Engineer: The target is the 50S ribosomal protein L7ae-like protein from Eubacteriales.

Target sequence: MTDELVSLIKSSDKVVGTKQVIKAIMDGTLRCVIVSDDADGYMVDKVEKAAKSANVKVYHTASMVELGKVCGIEVAALTAGIKK

Starting minibinder: GVSEEDLSPDERRLLEAFREMVEALEEEADEEAIERILDEIREVKPDLREILEAAYKAFGPGFSADDFYSYVLVLGNVSRELKEAIREWMESR

Here is the predicted structure of the unmutated complex.
């Protein structure tokens, strides 16, 4: 994960959790989403399809554990959305 | 795919608890129902129960069946056979 993306995540209002991220994508309130590549492919595809249909930029990171840490939660995160 | 007959008794209990949890999360069941299912998971795989309880508390109402599925498959330390049975069930729904 690039230093620029880490800085964006840490400095932004964010949504975590797949249900909340997909809802926010459909509501048009996100500037981008991050998905973790070590999450199950079924779930990654679900988020990517929603983001593509809503024309929301998708970034990838290698690790659910790292994403959770960067988002400031004490658990792993499959995906996160960055609020506009 | 993998048949349920290929799973150990504990793995079959985990598969059933997995199915119950997915349904409970989709129905937005109350915390008492969720805790009962977590207790079933504790009976056969207490480390997984601890991971799931931490996630449920951290996400609150945002903890979905999709998040639960990912936690079990990626972080749950479950066998390949059980992962395949879980994937097949989720895909057939």
């Amino acid at each position: 994960m690039t230093d620029e993306l880490v800085s964006l995540i840490k400095s932004s209002d964010k949504v975590v959790g797949t249900k909340q991220v997909i809802k926010a994508i459909m509501d048009g309130t996100l500037r981008c989403v991050i998905v973790s590549d070590d999450a199950d492919g079924y779930m990654v595809d679900k988020v990517e399809k929603a983001a593509k249909s809503a024309n929301v930029k998708v970034y990838h990171t290698a690790s659910m554990v790292e994403l959770g840490k960067v988002c400031g939660i004490e658990v792993a995160a499959l995906t996160a959305g960055i609020k506009k | 795919g993998v048949s349920e007959e290929d799973l150990s008794p504990d793995e079959r209990r985990l598969l059933e608890a997995f199915r119950e949890m997915v349904e409970a999360l989709e129905e937005e069941a109350d915390e008492e129902a969720i805790e009962r299912i977590l207790d079933e998971i504790r009976e056969v795989k207490p480390d997984l129960r601890e991971i799931l309880e931490a996630a449920y508390k951290a996400f609150g109402p945002g903890f979905s069946a999709d998040d639960f599925y990912s936690y079990v498959l990626v972080l749950g330390n479950v066998s390949r056979e059980l992962k395949e049975a879980i994937r097949e069930w989720m895909e057939s729904r």

Analyst: All structures and binding outcomes here are computed, not measured.

Engineer: Is complex formation favoured or disfavoured by S64R, in a binder loop?

Analyst: Disfavoured, in the prediction. A small polar side chain becomes long and positive, but neither this variant nor the starting design docks reliably, so contacts cannot explain the loss.

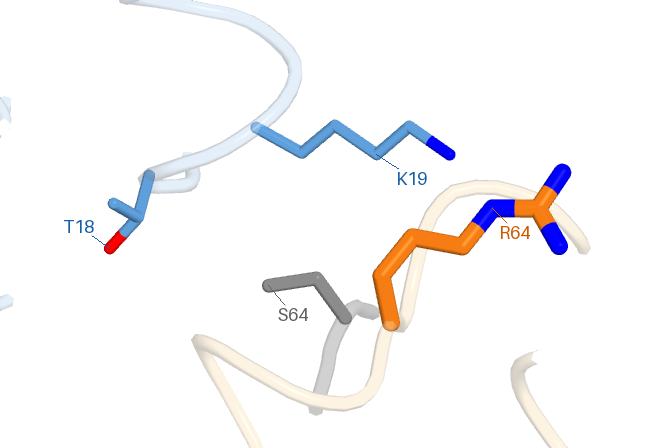
S64R near target T18 and K19, with the old side chain gray, the new one orange and target residues blue. Each close-up shows one of several predicted models, with close polar atoms joined by dashes; only those that persist from model to model count as bonds in the text.

Engineer: Is Y71K, in binder helix 4, an upgrade or a downgrade?

Analyst: A predicted downgrade. An aromatic ring gives way to a flexible, charged chain. The binder's placement is uncertain with either, leaving the cause open.

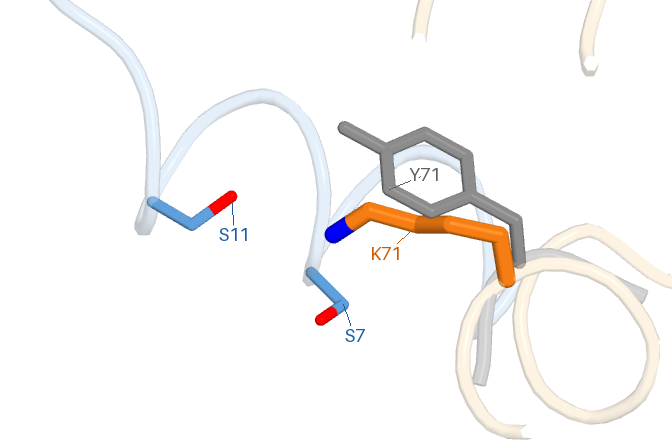
Y71K near target S7 and S11, with the old binder laid onto the new pose.

Engineer: How does D67K, also in helix 4, compare with the starting design?

Analyst: Its predicted affinity falls short. Reversing the charge still yields no dependable binding arrangement.

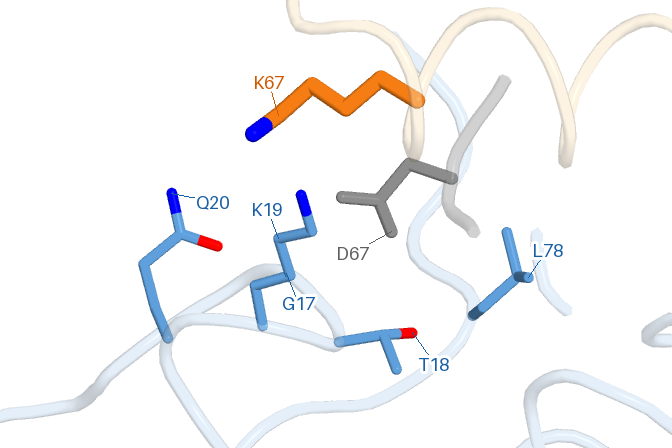
D67K near target G17, T18, K19, Q20 and L78.

Engineer: I only have budget for better binders. Does D67L qualify?

Analyst: It doesn't; modelled binding goes down. A hydrophobic side chain here also leaves the docking unresolved, and the starting design stays.

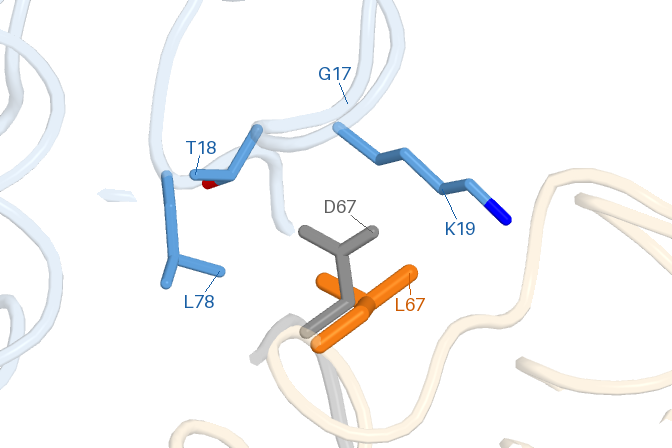
D67L near target G17, T18, K19 and L78.

Engineer: Does F59Y, in helix 3, favour or disfavour the complex?

Analyst: It is predicted to favour it, and is carried forward. The binder now takes a defined position, with its Y59 against target V16, G17, I73 and V75 and hydrogen-bonded to the backbone of target A76. Tyrosine adds only a hydroxyl, so that bond plausibly anchors the ring in this largely nonpolar patch.

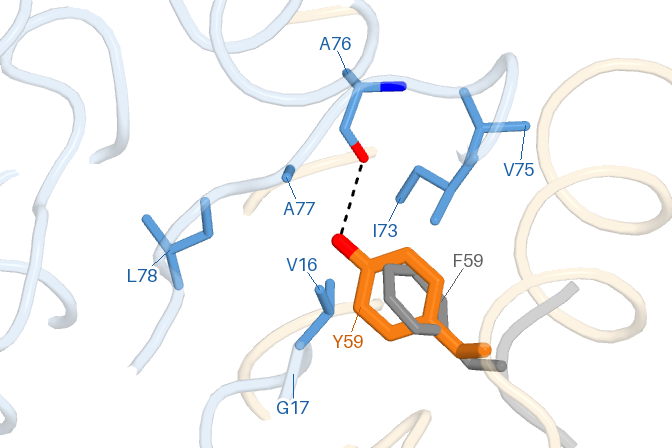
F59Y among target V16, G17, I73, V75 and A76.

Engineer: Is neighbouring A58L a step up or down from that design?

Analyst: A step down in predicted binding. Binder A58 rests against target V75, and with leucine the docking becomes uncertain. There may be room for only a small side chain.

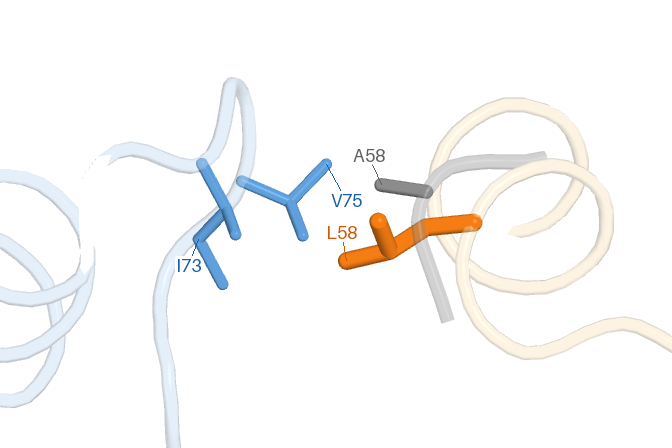
A58L near target I73 and V75.

Engineer: How does Y69W, in helix 4, compare with the best design so far?

Analyst: It matches it closely in computed affinity and is not kept. Binder Y69 touches target D40, Y42 and M43. Tryptophan retains only M43, while binder M90 picks up target Y42, perhaps compensating.

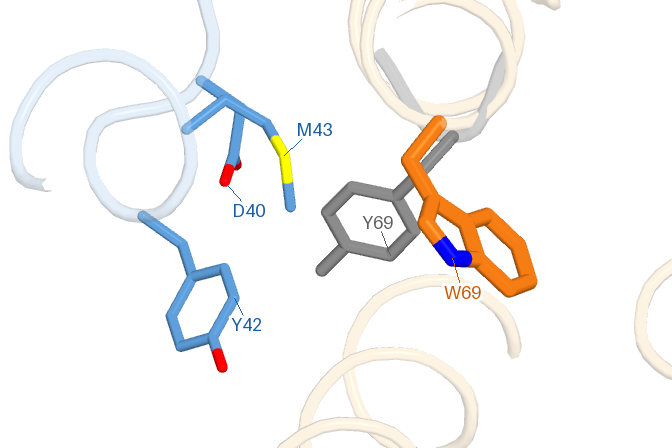
Y69W near target D40, Y42 and M43.

Engineer: Does A55L, in helix 3, qualify as an improvement?

Analyst: No; expected binding drops. Binder A55 only grazes target V75, and with leucine the complex is no longer well defined. The added bulk may crowd this edge of the interface.

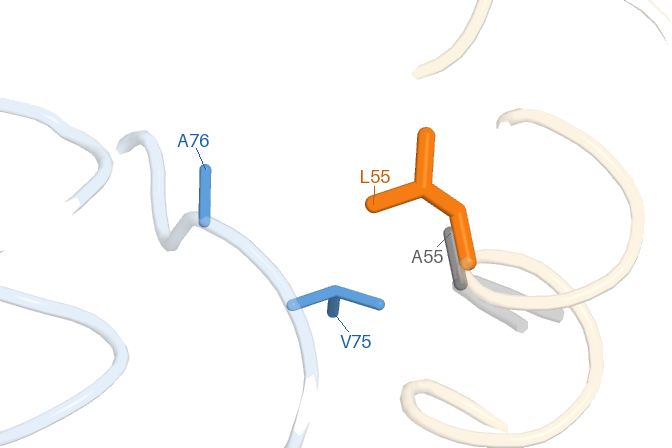
A55L near target V75 and A76.

Engineer: Is complex formation favoured or disfavoured by D67S?

Analyst: Disfavoured, as modelled. In the best design so far, binder D67 lies against target G17 and T18, hydrogen-bonding to the backbone and side chain of T18. Serine gives no reliable placement, possibly because it is uncharged and too short to keep those bonds.

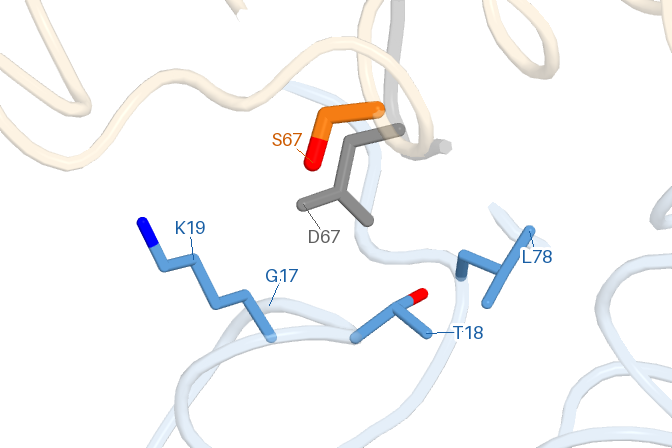
D67S near target G17, T18, K19 and L78.

Engineer: And is D67A an upgrade or a downgrade?

Analyst: A large predicted downgrade, again without settled docking. Alanine's methyl group cannot hydrogen-bond to target T18 at all, which may be why it fares worse than serine.

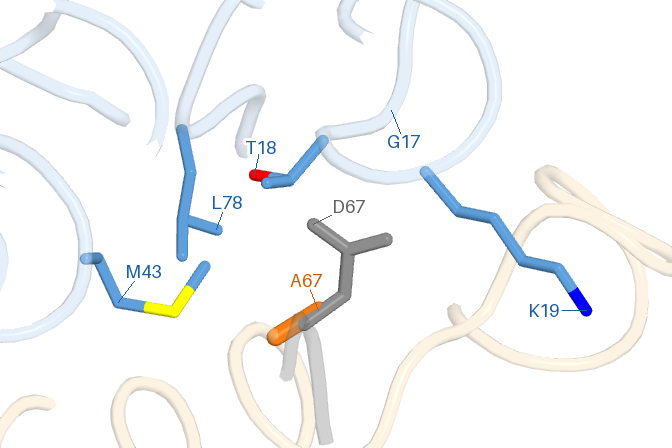
D67A near target G17, T18, K19, M43 and L78.

Engineer: How does L75P, in helix 4, measure up to the best design so far?

Analyst: It falls short in predicted affinity, and its placement is unclear. Binder L75 merely brushes target A76, so the likelier cause is proline distorting the helix that carries binder D67 and Y71.

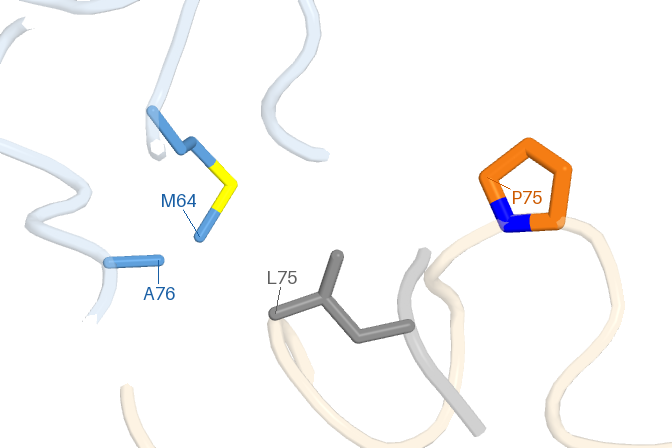
L75P near target M64 and A76, with the variant laid onto the earlier design's pose.

Engineer: Does D67N earn a place in the budget?

Analyst: It doesn't; computed binding falls sharply and the docking becomes unreliable. Asparagine has nearly aspartate's shape but no charge, and swaps an acceptor for a donor. That suggests target T18, at the start of a helix where backbone NH groups often welcome anions, prefers a carboxylate.

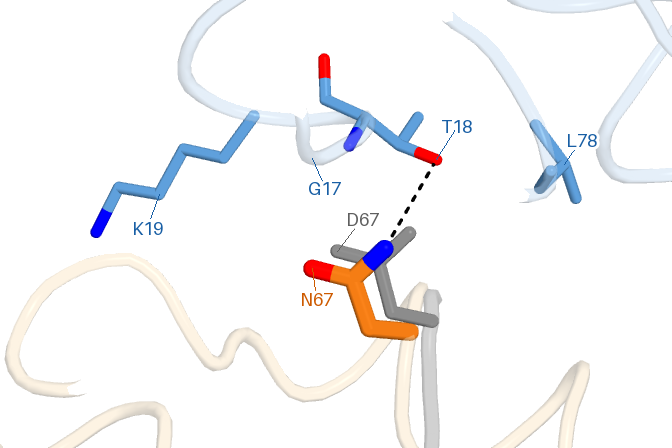
D67N near target G17, T18, K19 and L78.

Engineer: Does V74A, in helix 4, favour or disfavour the complex?

Analyst: Neither; predicted formation is about the same, and valine stays. Binder V74 meets target A39 and M64, whereas alanine reaches only M64. The A39 contact seems to contribute little.

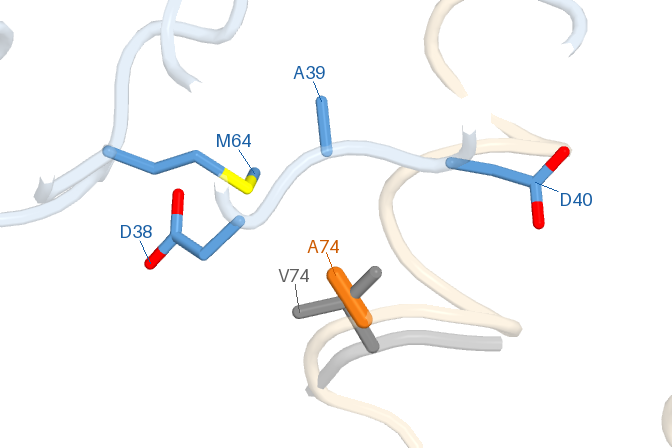
V74A near target D38, A39, D40 and M64.

Engineer: Is E91Q, in helix 5, an upgrade or a downgrade?

Analyst: A predicted upgrade, carried forward with F59Y. Binder E91 has no consistent target contact, but glutamine lies against target Y42. Binder S70 also gains target M64, and binder R87 gains target D40. Removing a negative charge may ease the approach to the acidic loop around D40.

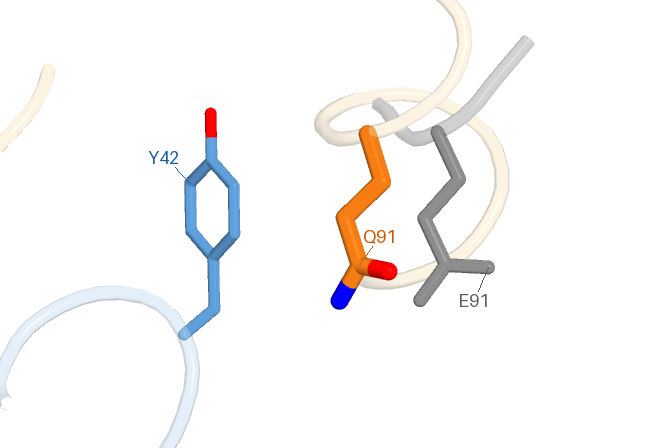
E91Q near target Y42.

Engineer: How does Y71K compare when made on this new best design?

Analyst: It falls far short in modelled affinity, with no trustworthy placement. Binder Y71 sits against target M64 and A76 and hydrogen-bonds to the A76 backbone. Lysine probably cannot replace that ring and hydroxyl against a nonpolar surface.

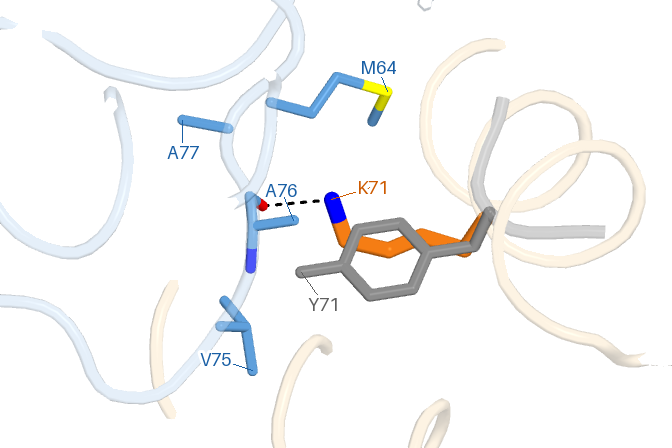
Y71K near target M64, V75, A76 and A77.

Engineer: Does G62N, in the loop before helix 4, qualify as an improvement?

Analyst: It qualifies; predicted binding rises greatly, and the substitution is kept. Binder G62 only skims target G17 and Q20. Asparagine supplies a side chain that rests against Q20 and hydrogen-bonds to it, an amide pairing that likely explains the gain.

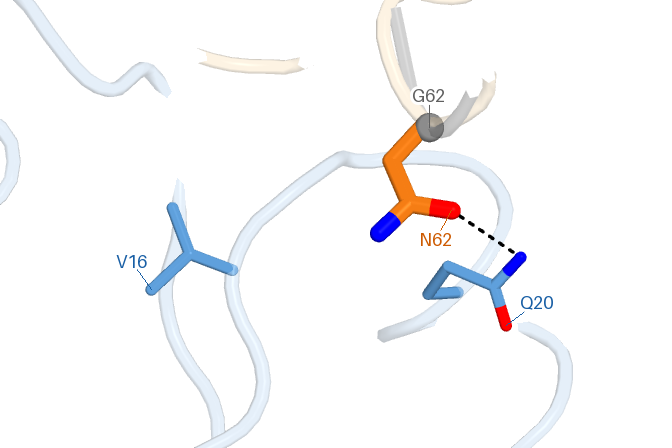
G62N near target V16 and Q20.

Engineer: Is complex formation favoured or disfavoured by Y71Q?

Analyst: Strongly disfavoured, in the prediction. Glutamine keeps the contact and backbone hydrogen bond with target A76 but trades target M64 for V75. Elsewhere, binder A55 and L75 gain target V75 and binder S64 gains target K19, while binder A58 loses V75 and binder D66 loses target T18 and K46. The hydrogen bond apparently cannot hold the interface in register without the ring.

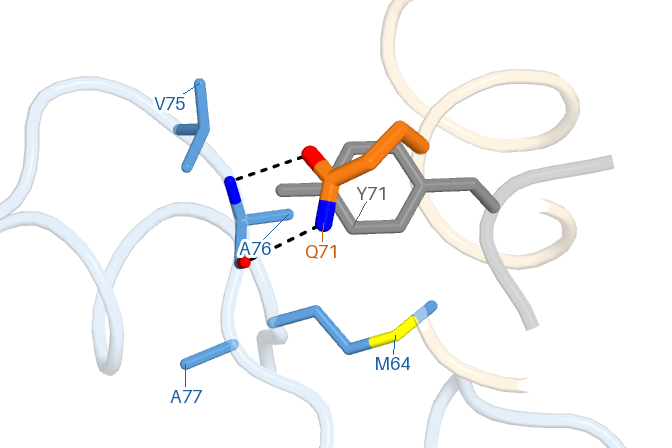
Y71Q near target M64, V75, A76 and A77.

Engineer: Is I51K, in helix 3, a step up or down?

Analyst: A sideways move in computed binding, so it is not kept. Neither side chain makes lasting contact with the target, which may be why the charge is tolerated.

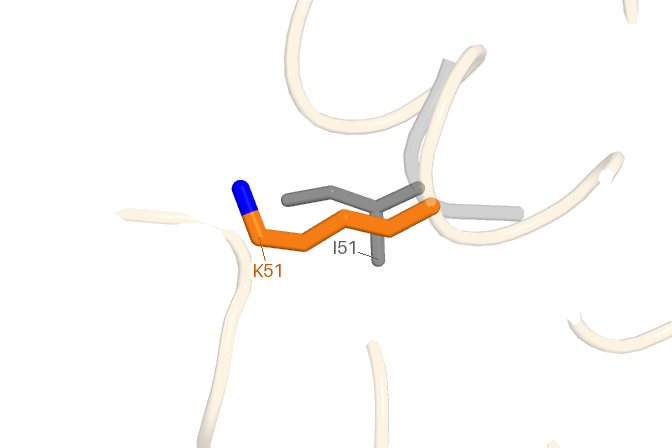
I51K, with no target residue close enough to be drawn.

Engineer: How does the loop substitution F63L compare with the best design so far?

Analyst: Its predicted affinity falls far short. Neither residue steadily touches the target, yet binder Y59 loses target I73 and its hydrogen bond to target A76, and binder S70 loses target M64. The phenylalanine probably supports the binding face from within.

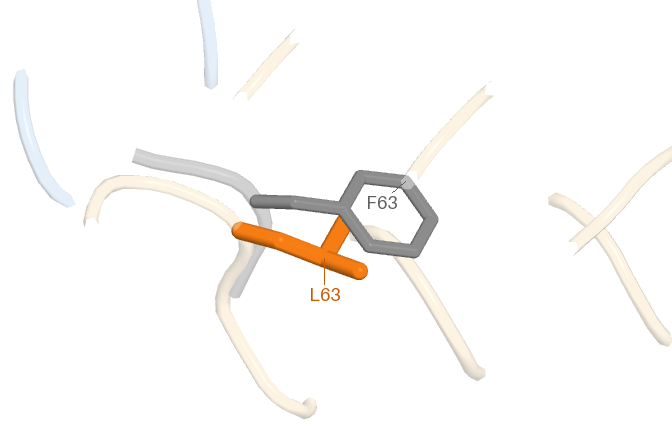
F63L, with no target residue near enough to be shown.

Engineer: Which design is best overall?

Analyst: The one carrying F59Y, G62N and E91Q. It has a confidently modelled interface and is predicted to bind far better than the start.

Final sequence: GVSEEDLSPDERRLLEAFREMVEALEEEADEEAIERILDEIREVKPDLREILEAAYKAYGPNFSADDFYSYVLVLGNVSRELKEAIREWMQSR

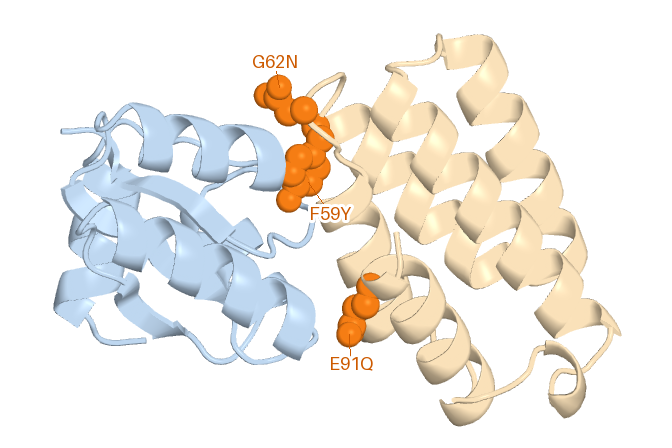
The whole final complex, with the target pale blue, the binder pale orange and side chains that differ from the start as orange spheres.

Engineer: What does this target want from a binder?

Analyst: The predictions favour tyrosines at binder positions 59 and 71, both hydrogen-bonded to the target's A76 backbone, with their rings against target V16, I73 and V75 and against target M64 respectively. They favour aspartate at 67 for target T18, asparagine at 62 for target Q20, and neutral glutamine at 91 beside target Y42. Binder E28, D66 and R87 form salt bridges with target K19, K46 and D40 respectively, though no trial tests them.

Binder positions 51, 69 and 74 tolerate the substitutions tried, without gain. The predictions argue against leucine's bulk at 55 or 58, proline at 75, replacing D67, and removing the aromatic ring at 71 or at 63, even though F63 appears to act only indirectly.